Scientist: The target is a bacterial GIY-YIG nuclease family protein: MENFSKKEIKEQYKNRIVIGGVYCIKCNGNGRTWIKSTKDITGQINKLNFFVSTNSCPEPGMYSEWNQYGANSFSFTILEEIKKGETQTDREFAEDICVLYDMWMEKQQQESVEI

The starting antibody Fv, with chains H: and L: each numbered sequentially, is: VH: EVQLVESGGGLVQPGGSLRLSCAASGFAIYAPSMNWVRQAPGKGLEWVGEIKRVGRGGTTHYAESVKGRFTISRDDSKNSLYLQMNSLKTEDTAVYYCARFTTDYNIFGGGQAGGDPWGQGTTVTVSS VL: DIVMTQTPLSLSVTPGQPASISCKSSQSLLSEIGLTRLNWVLQKPGQSPQRLIYEASNRDSGVPDRFSGSGSGTDFTLKISRVEAEDVGVYYCMQSLEGYTFGQGTKLEIK

Backbone model:
């Protein structure tokens, strides 16, 4: 599986679709939520799977709930997906994600109903 | 407890209008994709349309059979979803359900509490 | 629009025997982020529909482990290892990749 040339690997990376977004992790045990953003949803999912596979809490702020309720009391929900434009710079893409993140944080602060 | 309750169904003549309501409790109605699904007597489920989560303006999408006649809206302050039905036809006769469809992913071994709830349905009859 | 095709449209099964329902989509249900957007929904007699399976193979909370979903791309299967009387109803596959589309439904009966 390591048979691709360096040029072919570089071409695959350049041409891949980049999907960023906003996601929510919720502890079903107490209803607490963590809204986060990422430039790469697939990469973030892979990172979280790694933490779960090693039974390691993925965020310091979740440690209390992780120990009290266990990993299987948590859910992962994608709130926003945003595709990086072909001509969009990394900075511009990050700014778009930040706008979506800020909107979700503001909406959560204004509403009393759990996400 | 997560719950959806539809109302506003009834008897209406072809060409008429009717507005359905769906009250949500136990979750913020702006967070998931909210949907209308209908079921004609003795038939299967047919998706009617959606209003997407609050991000990017909460855009709406509709099945081809209802485009231009039906409008979905949401009132976040009342935690309610609506379906405005205009130019009704006899083939619009159905039980109408509202439903929450979320994008859960099984990372932690758990899903969102309450899953994808559906309401009990409200009956719309379009008949002369 | 994505077309969802179920087979069979009707099943009559002896209690304790397995059942299998096939669902085929007109295009791949694999999303750009690697999620398979296929769900299974059950409507029991006189009840509202309820989700059984999400992301092709994950059981919802409270769904017995005799239900299993499998498949990828365009071909999906719901299996019941041992059918019980409470399993009667109409089973729908539903794509959630672009809008939502249901299959025609498969009516499961006990004989």

All structures and binding outcomes here are computed predictions, not measurements.

Would H:R53->G/H:A113->G strengthen the binder's grip?

Colleague: No, the predicted grip weakens greatly. In the starting design, our baseline, H:R53 touches target L79 and W104 and hydrogen-bonds to the L79 backbone, while the H:A113 backbone bonds to target N28. This candidate cannot be placed reliably, so its contacts are unknown and neither edit can be singled out.

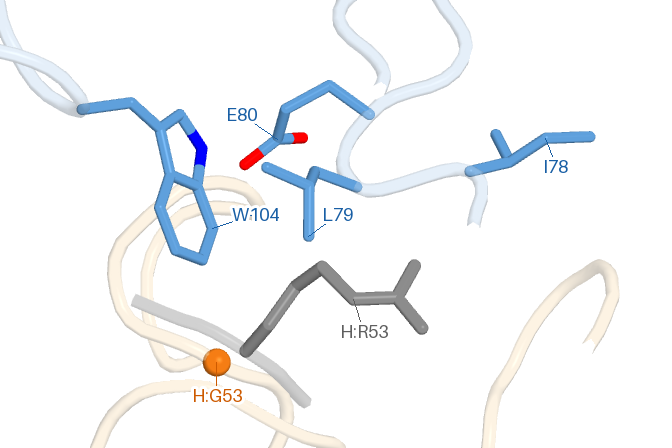
H:R53->G laid onto the earlier pose near target L79 and W104, with old side chain gray, new orange and target blue. Each close-up shows one of several predicted models, with close polar atoms joined by dashes; some don't hold up in repeat predictions, and the text doesn't count them.

Scientist: Is it true that H:R53->G/H:G57->R would leave binding unaffected?

Colleague: No, predicted binding rises, and this becomes the baseline. Position H:53 gives up target L79 and W104, and H:57, also in CDR-H2, has no stable contact before or after, so the contacts don't explain the gain. Glycine at H:53 is evidently acceptable, at least alongside H:R57.

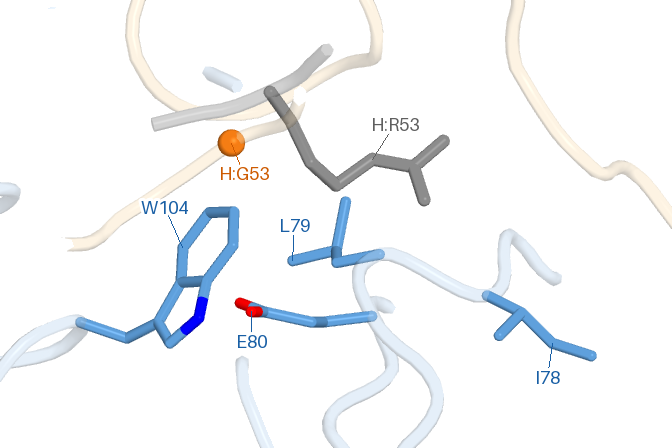
H:R53->G near target L79, E80 and W104.

Scientist: How does H:I107->N change affinity?

Colleague: It is predicted to lower it. This CDR-H3 isoleucine rests against target I45, L48 and F76. Asparagine keeps L48 and hydrogen-bonds to target N49, which probably cannot repay the lost hydrophobic packing.

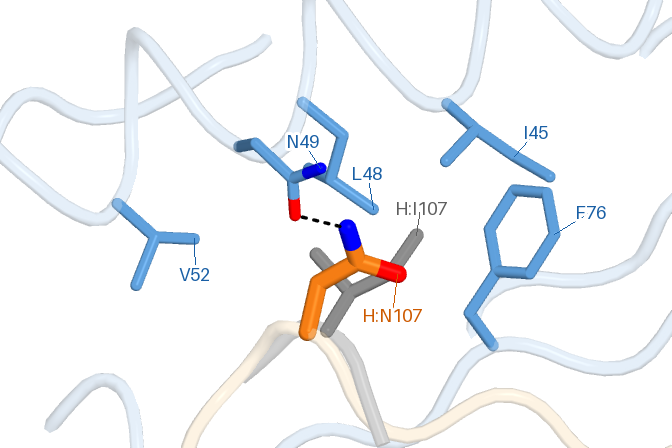
H:I107->N among target I45, L48, N49 and F76.

Scientist: Would L:E32->L strengthen the grip?

Colleague: No, the modelled grip is far weaker. In CDR-L1, glutamate lies against target I17 and I19, whereas leucine keeps only I17. Elsewhere, CDR-H1 loses contacts with target E114 and I115, though H:F108 gains a backbone bond to target N72. Removing a negative charge near target K83 may matter, but this baseline shows no salt bridge there.

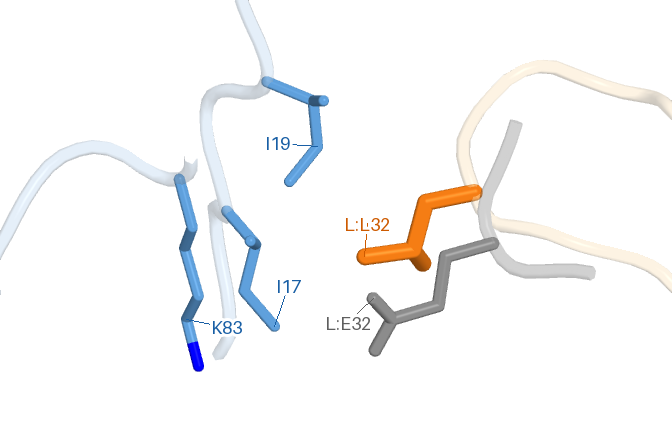
L:E32->L beside target I17, I19 and K83.

Scientist: Is it true that H:V54->I would leave binding unaffected?

Colleague: Yes, predicted binding is essentially unaffected, so valine stays. The larger CDR-H2 side chain keeps target W104 and also reaches K107, while H:A31 loses target I115. These changes may offset each other.

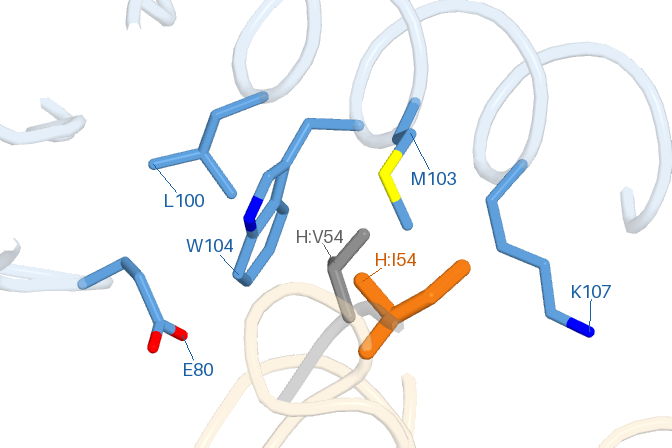
H:V54->I near target M103, W104 and K107.

Scientist: How does H:F108->G change affinity?

Colleague: Predicted affinity falls sharply. The CDR-H3 phenylalanine nestles among target I25, V52, P58, W66, F74, S75 and F76, while glycine only grazes V52, A71 and N72. Neighbouring contacts shift, including a new hydrogen bond from H:Y105 to target N49, but apparently nothing replaces the ring in this largely hydrophobic pocket.

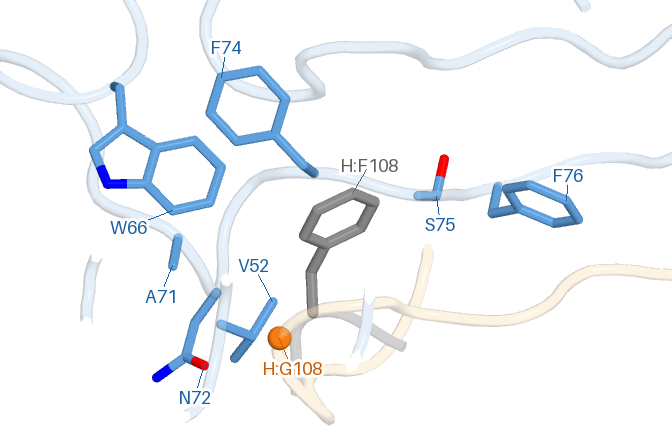
H:F108->G among target V52, W66, F74 and F76.

Scientist: Would H:I107->M/H:F108->T strengthen the grip?

Colleague: No, the computed grip weakens. Threonine sits outside that pocket, against target A71 and N72. Methionine leaves target I45 and F76, keeps L48 and reaches V52, P58 and W66. Its flexible chain may partly fill the space the ring vacates, but the pair falls short of the baseline.

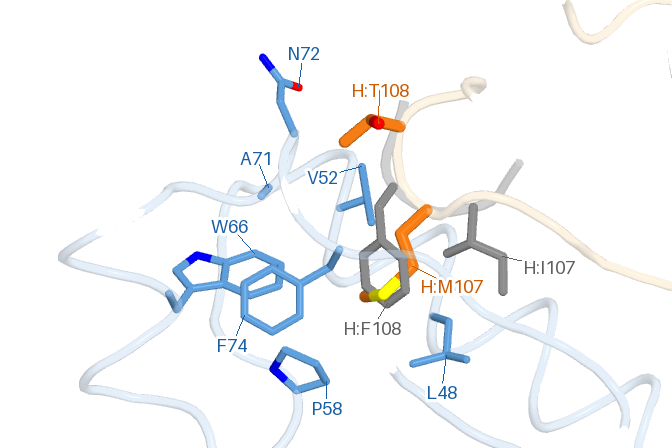
H:I107->M/H:F108->T near target L48, V52, W66 and N72.

Scientist: Is it true that H:G58->I would leave binding unaffected?

Colleague: No, binding is expected to rise, and this candidate becomes the baseline. Neither residue holds a lasting target contact. However, H:R57 gains a salt bridge with target E80, H:R56 meets target M103, and H:P32 meets target L79. Replacing flexible glycine with a branched residue may settle CDR-H2 into a shape that presents its neighbours better.

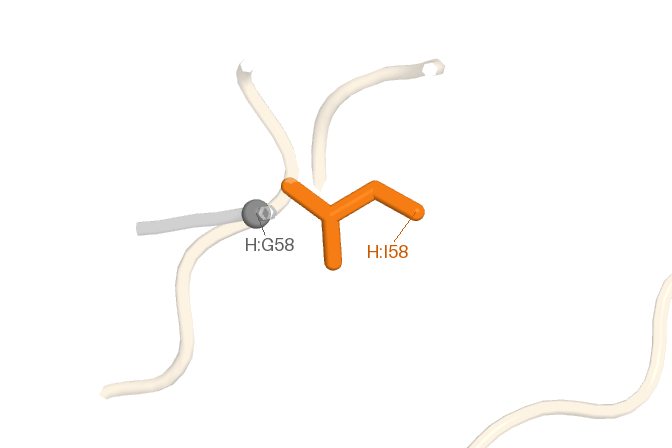
H:G58->I, with no target residue close enough to draw.

Scientist: How does H:A31->R change affinity?

Colleague: Predicted affinity hardly moves, and the baseline stands. This CDR-H1 alanine touches target W104 and I115; arginine keeps W104 and hydrogen-bonds to Q108. That gain may be cancelled as H:A28 loses its backbone bond to target E114 and the loop lets go of I115.

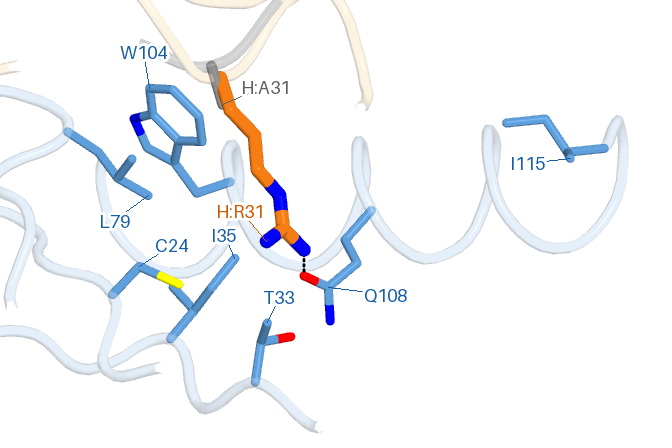
H:A31->R near target W104, Q108 and I115.

Scientist: Would H:F27->I/H:I107->Y strengthen the grip?

Colleague: No, modelled binding stays roughly where it is, so neither edit is kept. Either residue at H:27 only brushes target V113 and E114. Tyrosine at H:107 preserves contact with target I45, L48 and F76 and adds N49, suggesting room for a ring. Among other shifts, though, H:T103 loses its backbone bond and packing with target I78.

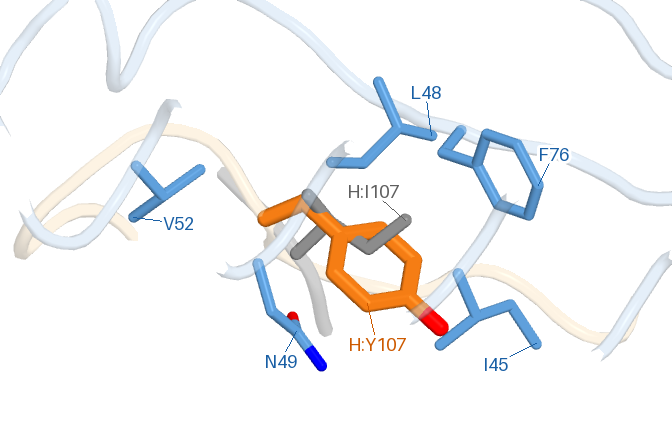
H:I107->Y among target I45, L48, N49 and F76.

Scientist: Is it true that H:G53->M/H:A113->N would leave binding unaffected?

Colleague: No, predicted binding drops. Where H:G53 skims target E80 and W104, methionine leans on M103. In CDR-H3, H:A113 fits against target N28, which asparagine scarcely reaches. CDR-H1 also trades contacts with target E114 and I115 for others with K107 and E111. Added bulk at either site could be responsible.

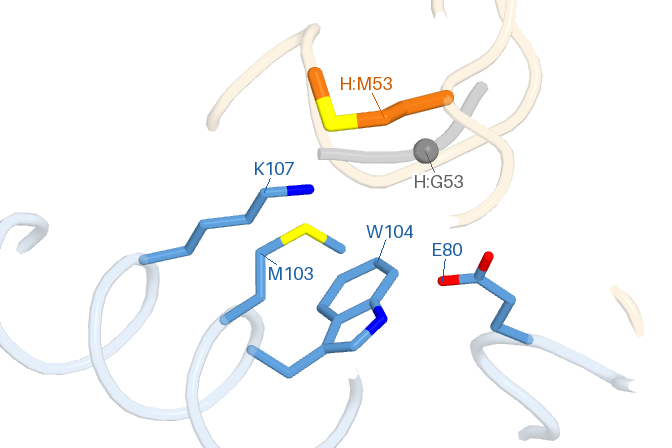
H:G53->M near target E80, M103 and W104.

Scientist: How does L:E32->D/L:R37->H change affinity?

Colleague: Computed affinity is about unchanged, and the baseline stays. Salt bridges from L:E32 to target K83 and from L:R37 to target E81 both disappear, and histidine finds no stable partner. Aspartate still touches target I17 and I19. The bridges therefore seem dispensable; given the leucine result, that packing or an acidic side chain may matter more.

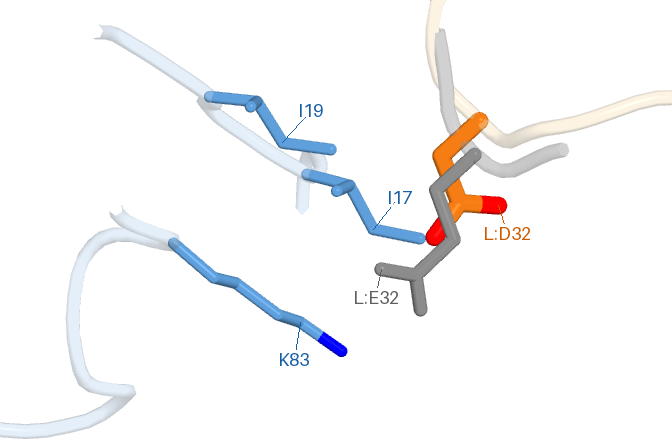
L:E32->D beside target I17, I19 and K83.

Scientist: Would H:Y105->V strengthen the grip?

Colleague: Yes, it strengthens predicted binding and joins the baseline. Valine retains tyrosine's contacts with target I45 and F76, including the backbone bond to F76, and adds I78. Beta-branched residues favor an extended backbone, which may suit CDR-H3 pairing with this target strand. Elsewhere, H:A28 gains target V113, and H:Q112 loses a hydrogen bond to target S75.

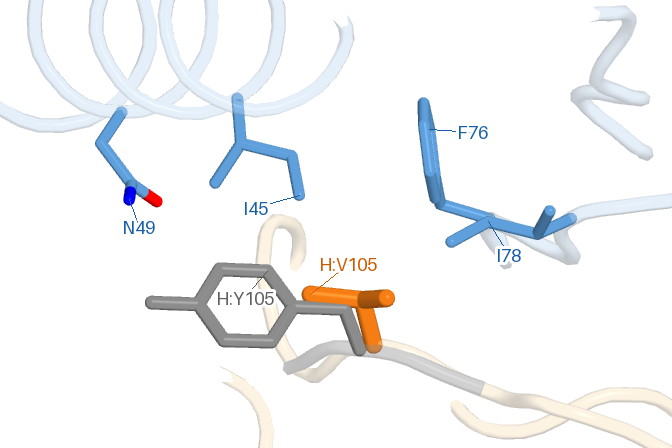
H:Y105->V near target I45, F76 and I78.

Scientist: Is it true that H:A28->N/H:G55->S would leave binding unaffected?

Colleague: Yes, essentially unaffected in the prediction, so the baseline remains. H:A28 touches target V113 and I115 and bonds to the E114 backbone, whereas asparagine merely grazes S112. Its CDR-H1 neighbours lose contacts too. Serine at H:55 sits more firmly against target M103 than glycine does. Either that compensates, or the target's tail contributes little.

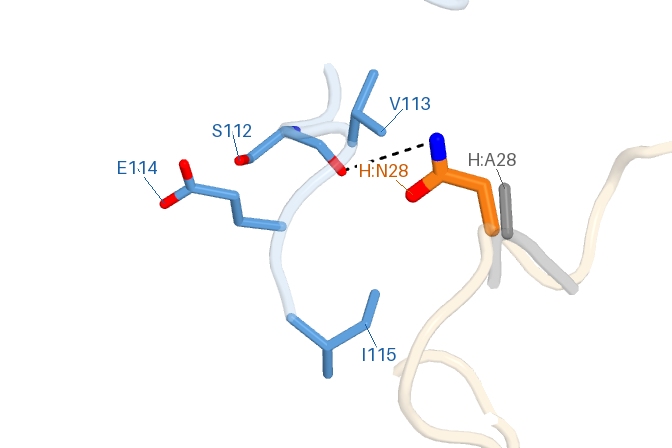
H:A28->N beside target S112, V113, E114 and I115.

Scientist: Which candidate is best overall?

Colleague: The one carrying H:R53->G/H:G57->R/H:G58->I/H:Y105->V, predicted to bind far better than the start.

Its sequence is: VH: EVQLVESGGGLVQPGGSLRLSCAASGFAIYAPSMNWVRQAPGKGLEWVGEIKGVGRRITTHYAESVKGRFTISRDDSKNSLYLQMNSLKTEDTAVYYCARFTTDVNIFGGGQAGGDPWGQGTTVTVSS VL: DIVMTQTPLSLSVTPGQPASISCKSSQSLLSEIGLTRLNWVLQKPGQSPQRLIYEASNRDSGVPDRFSGSGSGTDFTLKISRVEAEDVGVYYCMQSLEGYTFGQGTKLEIK

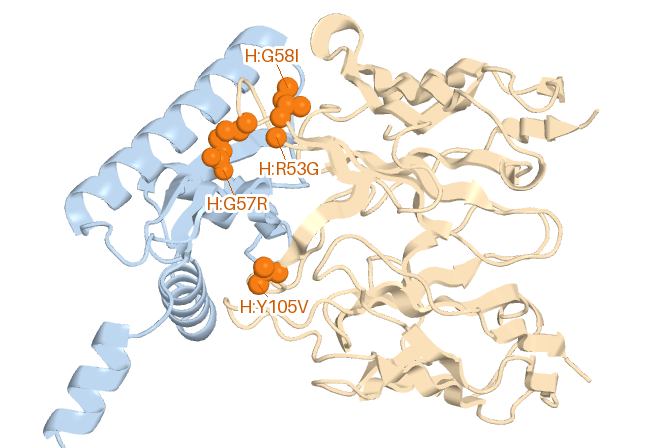
The whole final complex, with target pale blue, binder pale orange and side chains differing from the start as orange spheres.

Scientist: What does this target want from a binder?

Colleague: The predictions favor a CDR-H3 that pairs its backbone with target F76 and I78 and presents hydrophobic side chains: compact valine at H:105, isoleucine or possibly tyrosine at H:107, and especially phenylalanine at H:108, in the pocket around target W66. They also favor isoleucine at H:58, apparently as loop support, and glycine at H:53 together with arginine at H:57, which reaches target E80. An acidic residue suits L:32, against target I17 and I19.

They disfavor removing the H:108 ring, asparagine at H:107 and leucine at L:32. Keeping H:A113 beside target N28 looks prudent, since both candidates that replace it fare worse, though each carries another edit. Extra contacts at H:31 or H:54 bring no clear predicted gain when others are lost in exchange.